# Refining a nanobody against an EthD domain-containing protein

The nanobody in this study covered a mostly helical surface of its target, an EthD domain-containing protein from Sphingomonadales. Leucines and methionines formed a nonpolar stretch there, beside a mix of acidic and basic side chains.

Target sequence: MQIKVIYCLTRKEGISRDSFQTYWRGRHAGLVKERAEAIGMVRYVQSHSYDTAMNGAMAAARGGLDGYDGVMEGWWDSEEQAMAALTSPEGQKAMADLLDDEGEFIDFARSPIFMTHEHVIC

Starting nanobody sequence: QVQLQESGGGLVQPGGSLRLSCAASGSDFEIYTLGWYRQAPGKQREQVATIYKRGRADYADSVKGRFTISRDNAKNTVYLQMNSLKPEDTAVYYCNARLAVPLDGGGNSWGQGTQVTVSS

Every structure and binding outcome described here came from computation, not experiment. Residues were numbered sequentially along each chain, without an antibody numbering scheme. Each mutant was made from the running best, initially the starting nanobody, and compared with it.

## CDR3 beside the target's Gln92, Met95 and Leu99

In the L99T mutant, the predicted interaction with the target was essentially preserved. The binder's Leu99 had only grazed the target's Gln92. Threonine made no lasting contact, while the binder's Val101 picked up packing against that glutamine. The leucine had probably contributed little, and the running best stayed as it was.

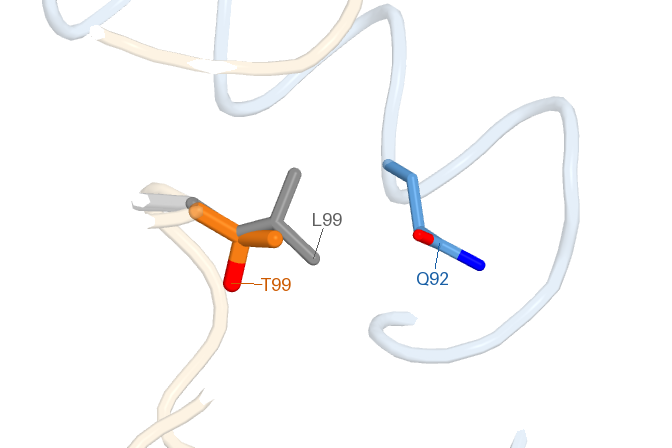
L99T near the target's Gln92, with the old side chain in gray, the new one in orange and the target in blue. These views use one predicted model apiece and draw its polar contacts as dashes; some don't hold up in repeat predictions, and the text doesn't count them.

A100V was flagged as making little difference to predicted affinity. The binder's Ala100 rested against the target's Met95 and Leu99, and valine met the same partners. This nonpolar spot apparently accepted a little more bulk without rewarding it, so alanine stayed.

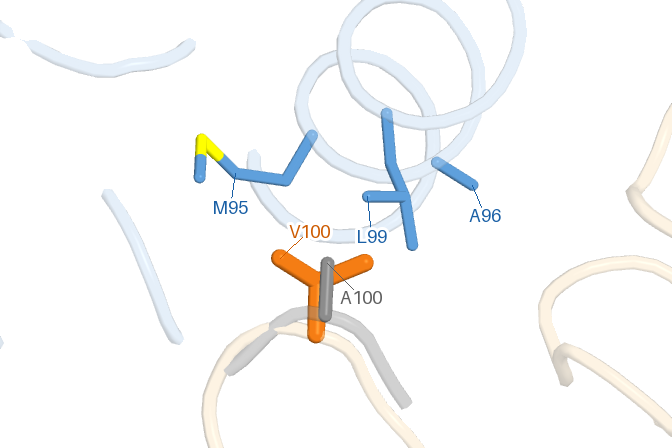
A100V with the target's Met95, Ala96 and Leu99.

## CDR2 and the surface around the target's Asp100

The R56S substitution reduced predicted affinity and was dropped. The binder's Arg56 had hydrogen-bonded to the backbone of the target's Asp100 and Gly103 and lain against Gly103 and Glu104, despite the positive charge of the target's Lys12 nearby. The mutant could not be placed reliably, but serine was probably too short to make those contacts.

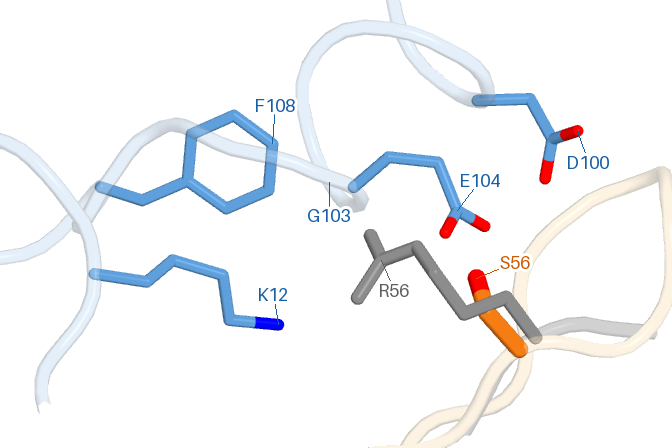
R56S with the target's Lys12, Asp100, Gly103, Glu104 and Phe108.

In the mutant combining K53F and R56G, the modelled interaction was greatly weakened. The binder's Lys53 had touched the target's Ala96 and formed a salt bridge with Asp97. Phenylalanine put a rigid ring there, while glycine removed the whole Arg56 side chain. With no dependable pose, the loss could not be divided between the changes, and neither was kept.

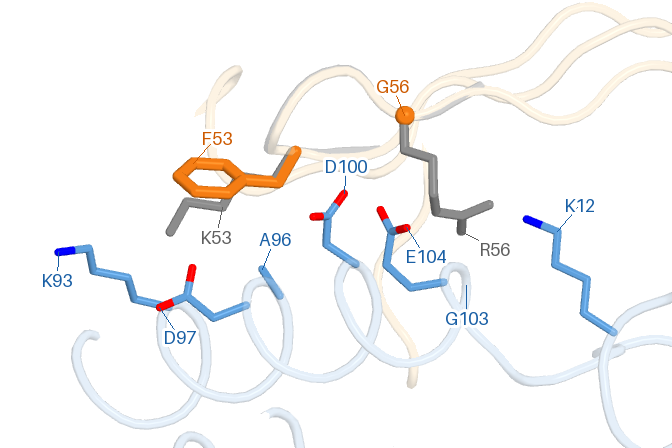
K53F and R56G, laid onto the earlier design's pose, with target residues including Lys12, Ala96, Asp97, Asp100 and Glu104.

K53Y alone was flagged for a predicted loss of affinity and set aside. Tyrosine could not reproduce lysine's charge pairing, but that need not have been the cause: a bulky ring may simply have fitted poorly against the target's helix at Ala96 and Asp97. The mutant's placement was too uncertain to tell.

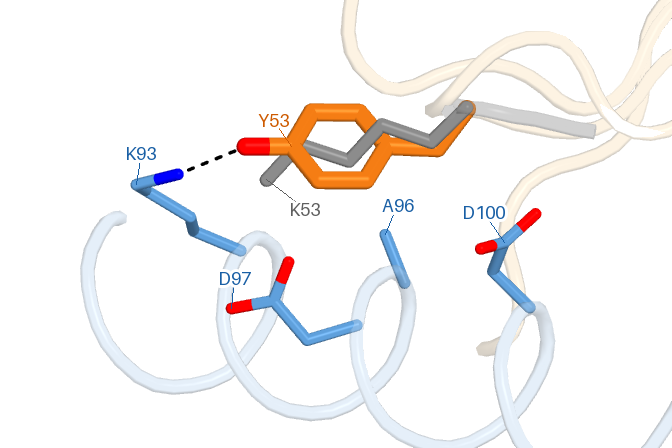
K53Y with the target's Lys93, Ala96, Asp97 and Asp100.

Together, the Y52I and G55N substitutions sharply reduced predicted affinity. The binder's Tyr52 had lain across the target's Leu99, Asp100 and Phe108, while the binder's Gly55 just brushed Asp100. Isoleucine lacks a broad, flat ring, and replacing glycine can strain a tight turn. Either could have mattered, but no trustworthy pose emerged, and both changes were discarded.

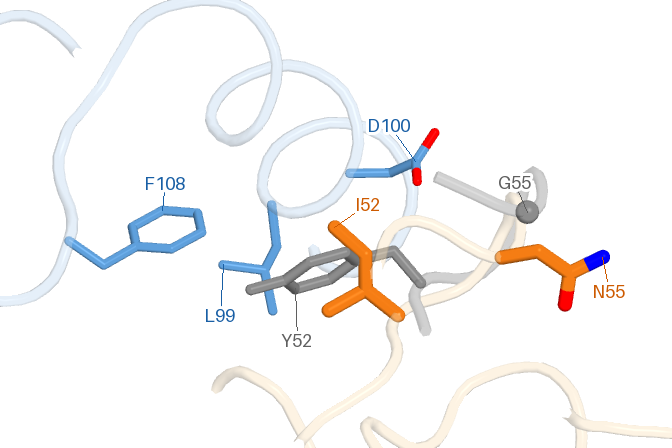
Y52I and G55N with the target's Leu99, Asp100 and Phe108.

With D58K in CDR2 and L99I in CDR3, the computed interaction was much weaker, and the pair was dropped. The binder's Asp58 had only skimmed the target's Lys12 and Phe108, as its Leu99 had skimmed Gln92. Such light contacts did not explain so large a loss, and the new pose was unresolved. Repulsion between the new lysine and Lys12 was one possibility.

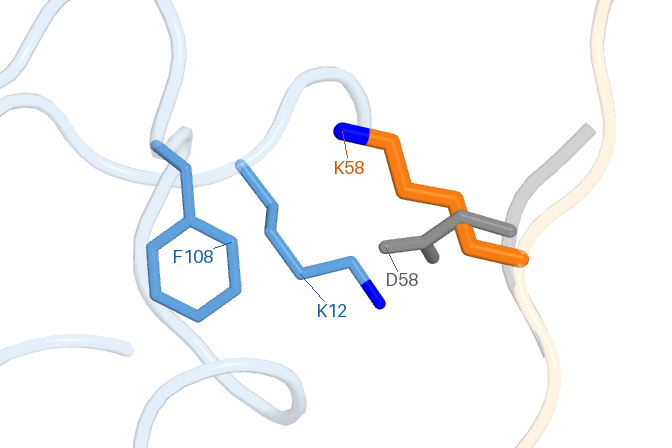
D58K with the target's Lys12 and Phe108.

R56K was flagged for a large predicted loss of affinity, so arginine stayed. Lysine kept the positive charge but lacked the flat guanidinium group, which can donate hydrogen bonds to several backbone carbonyls, such as those of the target's Asp100 and Gly103. Charge alone therefore seemed insufficient. Without a reliable pose, it was unclear why lysine cost more than serine.

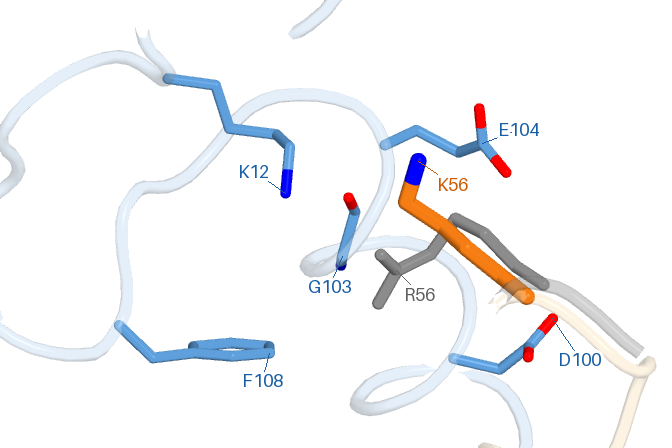
R56K with the target's Lys12, Asp100, Gly103, Glu104 and Phe108.

## CDR3 and the helix around the target's Leu86

The paired V101N and L103F substitutions greatly enhanced predicted affinity. The binder's Leu103 had touched only the target's Thr87, whereas phenylalanine spread across Ala82, Met83, Leu86 and Thr87. The binder's Val101 had contacted the target's Leu86 and Met95 and made a backbone hydrogen bond to Gln92, and asparagine retained only the Leu86 contact. In CDR2, Arg56 lost its hydrogen bond to the target's Gly103 and its packing against Glu104.

Covering a largely nonpolar helix face with an aromatic ring plausibly outweighed those losses, although neither change was tested alone. This double mutant became the running best.

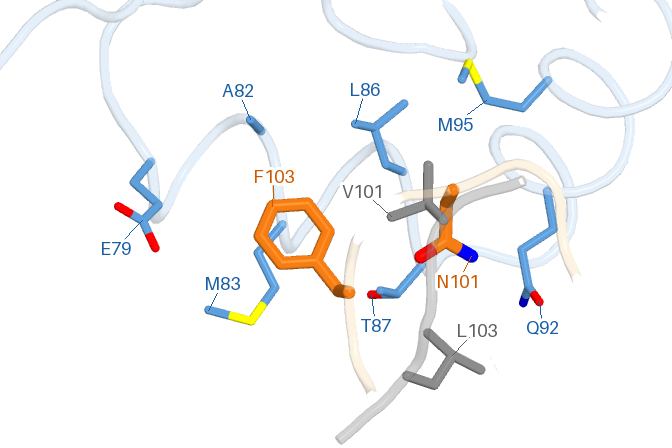
L103F and V101N, with the old binder laid onto the new pose, near target residues including Ala82, Met83, Leu86, Thr87, Gln92 and Met95.

## CDR2 along the target's Leu99 to Gly103

In the R56G mutant, the predicted interaction was weakened. In the running best, Arg56 still hydrogen-bonded to the backbone of the target's Asp100 and leaned on Gly103, whereas glycine made only glancing contact with Asp100. The arginine's reach apparently still mattered with the new CDR3, and it was retained.

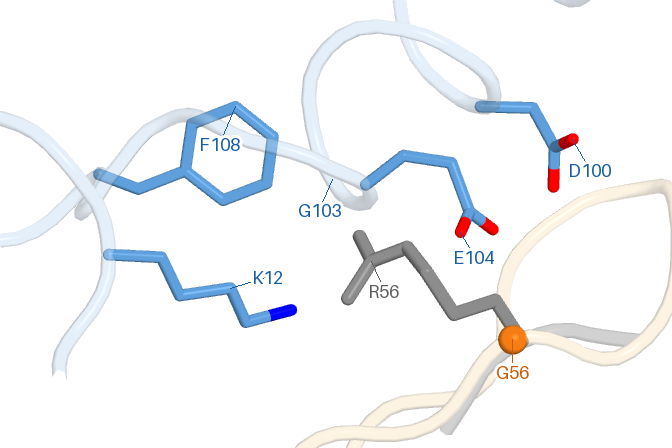
R56G with the target's Lys12, Asp100, Gly103, Glu104 and Phe108.

Y52F was flagged for lower computed affinity and was not kept. Phenylalanine preserved the ring's contacts with the target's Leu99 and Phe108 but lost the one with Asp100, and the binder's Arg56 lost its hydrogen bond to the Asp100 backbone. Since only a hydroxyl had been removed, that group may have helped organize both side chains around the aspartate.

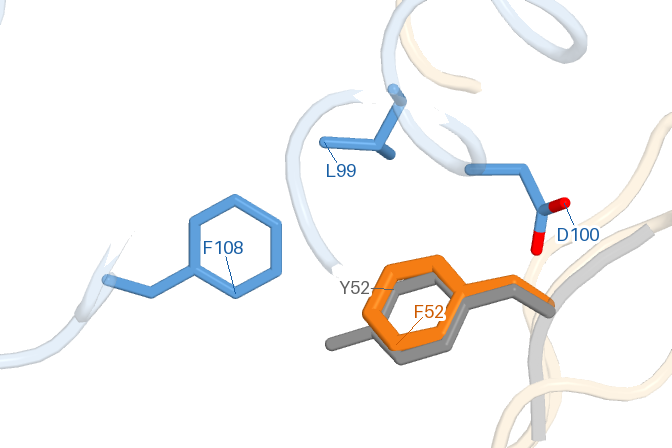
Y52F with the target's Leu99, Asp100 and Phe108.

## The CDR loops across the target's helical face

The D28N and I31V substitutions in CDR1 together enhanced predicted affinity. The binder's Asp28 had no stable partner on the target, while asparagine lightly touched Gln92. Val31 sat against the target's Gln92 and Lys93, just as Ile31 had in the running best. Further away, the binder's Arg54 gained a salt bridge with the target's Asp97.

The local contacts explained little, though the new bridge suggested a small shift in how the loops sat. Neither change could be credited alone, and both were carried forward.

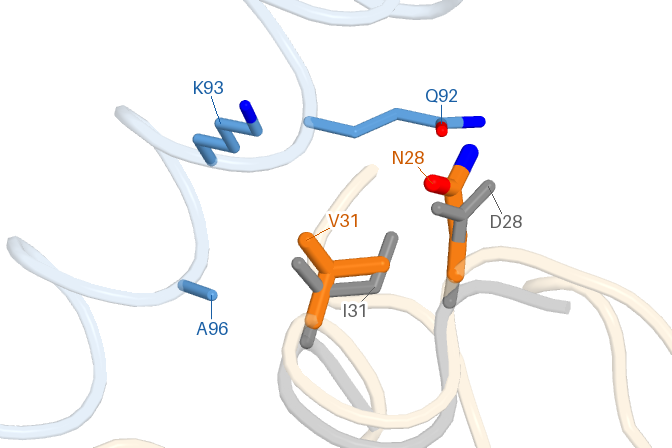
I31V and D28N with the target's Gln92, Lys93 and Ala96.

In the mutant carrying Y52H and P102A, the modelled interaction was severely weakened, and no credible pose was found. Histidine offered a smaller, more polar ring where Tyr52 had met the target's Leu99, Asp100 and Phe108. The binder's Pro102 had scarcely reached the target's Leu86, but its rigidity may have shaped CDR3. Either change could have been responsible, and both were dropped.

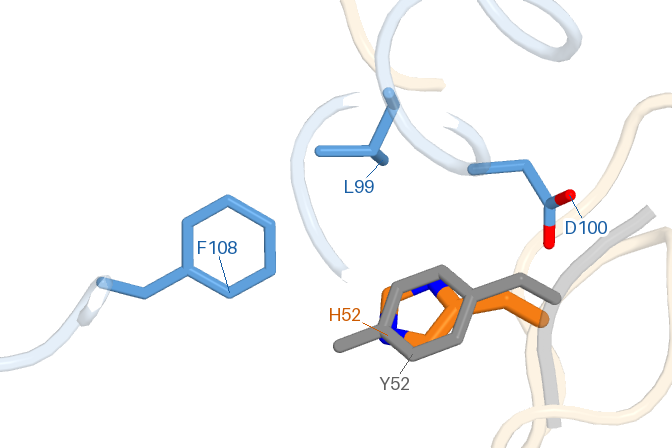
Y52H with the target's Leu99, Asp100 and Phe108.

K53D was flagged for a predicted gain in affinity and joined the running best. Reversing this CDR2 charge exchanged a salt bridge with the target's Asp97 for one with its Lys93. The binder's Asp53 also kept the Ala96 contact and was modelled with a hydrogen bond to the Asp97 backbone. The binder's Arg54 moved its salt bridge from Asp97 to Asp100, giving up a backbone hydrogen bond to the latter, and Tyr52 lost contact with the target's Phe108.

The new pairings apparently outweighed both these losses and the closeness of Asp53 to the target's negatively charged Asp97 and Asp100. On a surface of mixed charge, an existing salt bridge need not be the best one available.

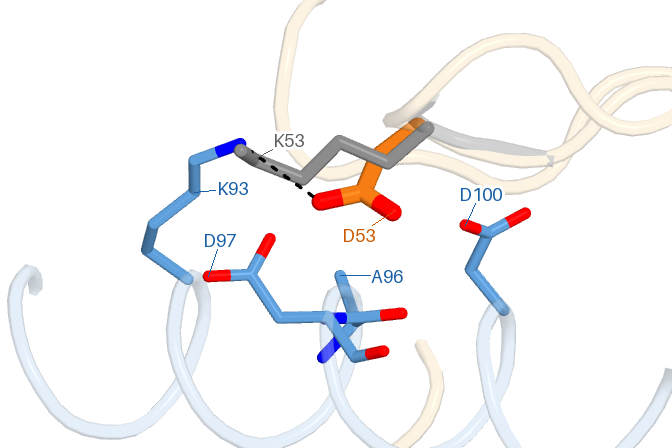
K53D with the target's Lys93, Ala96, Asp97 and Asp100.

The P102H substitution in CDR3 reduced predicted affinity and was rejected. Proline had made only marginal contact with the target's Leu86, and histidine found no steady partner. Its neighbors lost more: Asn101 came away from the target's Leu86, and Phe103 from Ala82 and Thr87. This suggested that proline served mainly to hold the adjacent side chains against the helix.

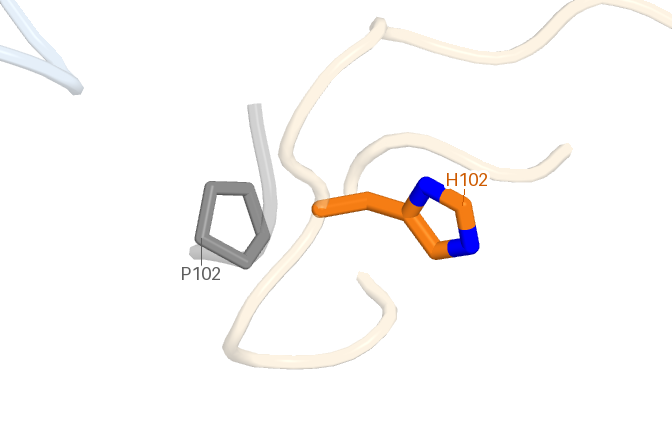
P102H, with the old binder laid onto the new pose and no target residue close enough to be drawn.

## The whole interface

The best design overall carried D28N, I31V, K53D, V101N and L103F. It was predicted to bind far better than the starting nanobody, and its interface was modelled with confidence.

Final nanobody sequence: QVQLQESGGGLVQPGGSLRLSCAASGSNFEVYTLGWYRQAPGKQREQVATIYDRGRADYADSVKGRFTISRDNAKNTVYLQMNSLKPEDTAVYYCNARLANPFDGGGNSWGQGTQVTVSS

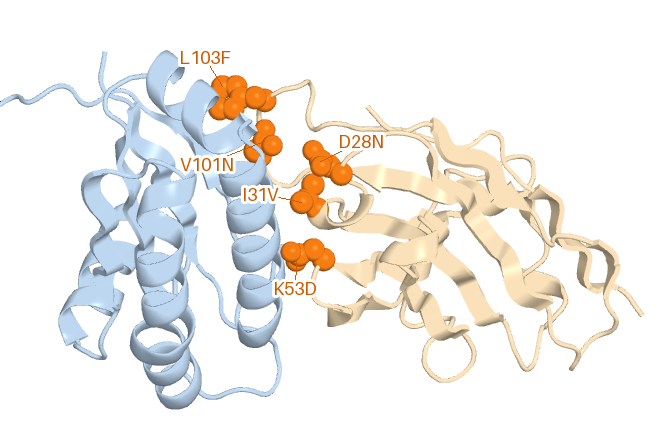
The final complex, with the target in pale blue, the binder in pale orange and the side chains that differ from the start as orange spheres.

In CDR3, the predictions favored an aromatic Phe103 across the target's Ala82, Met83, Leu86 and Thr87, accompanied by Asn101 and with Pro102 between them. A small nonpolar residue at binder position 100, either alanine or valine, suited the target's Met95 and Leu99. In CDR1, they favored Asn28 and Val31 as a pair near the target's Gln92 and Lys93.

In CDR2, they favored Tyr52, complete with its hydroxyl, against the target's Leu99 and Asp100, and Arg56 reaching the Asp100 backbone. Between them, a short acidic Asp53 and a basic Arg54 complemented the target's Lys93 and Asp100, although Arg54 itself was never varied.

The predictions argued against serine, glycine or even lysine in place of the binder's Arg56, phenylalanine at position 52, tyrosine at 53 and histidine at 102. The other replacements at positions 52, 53 and 102, along with G55N, D58K and L99I, fared badly only in pairs, which made them weaker guides to what to avoid.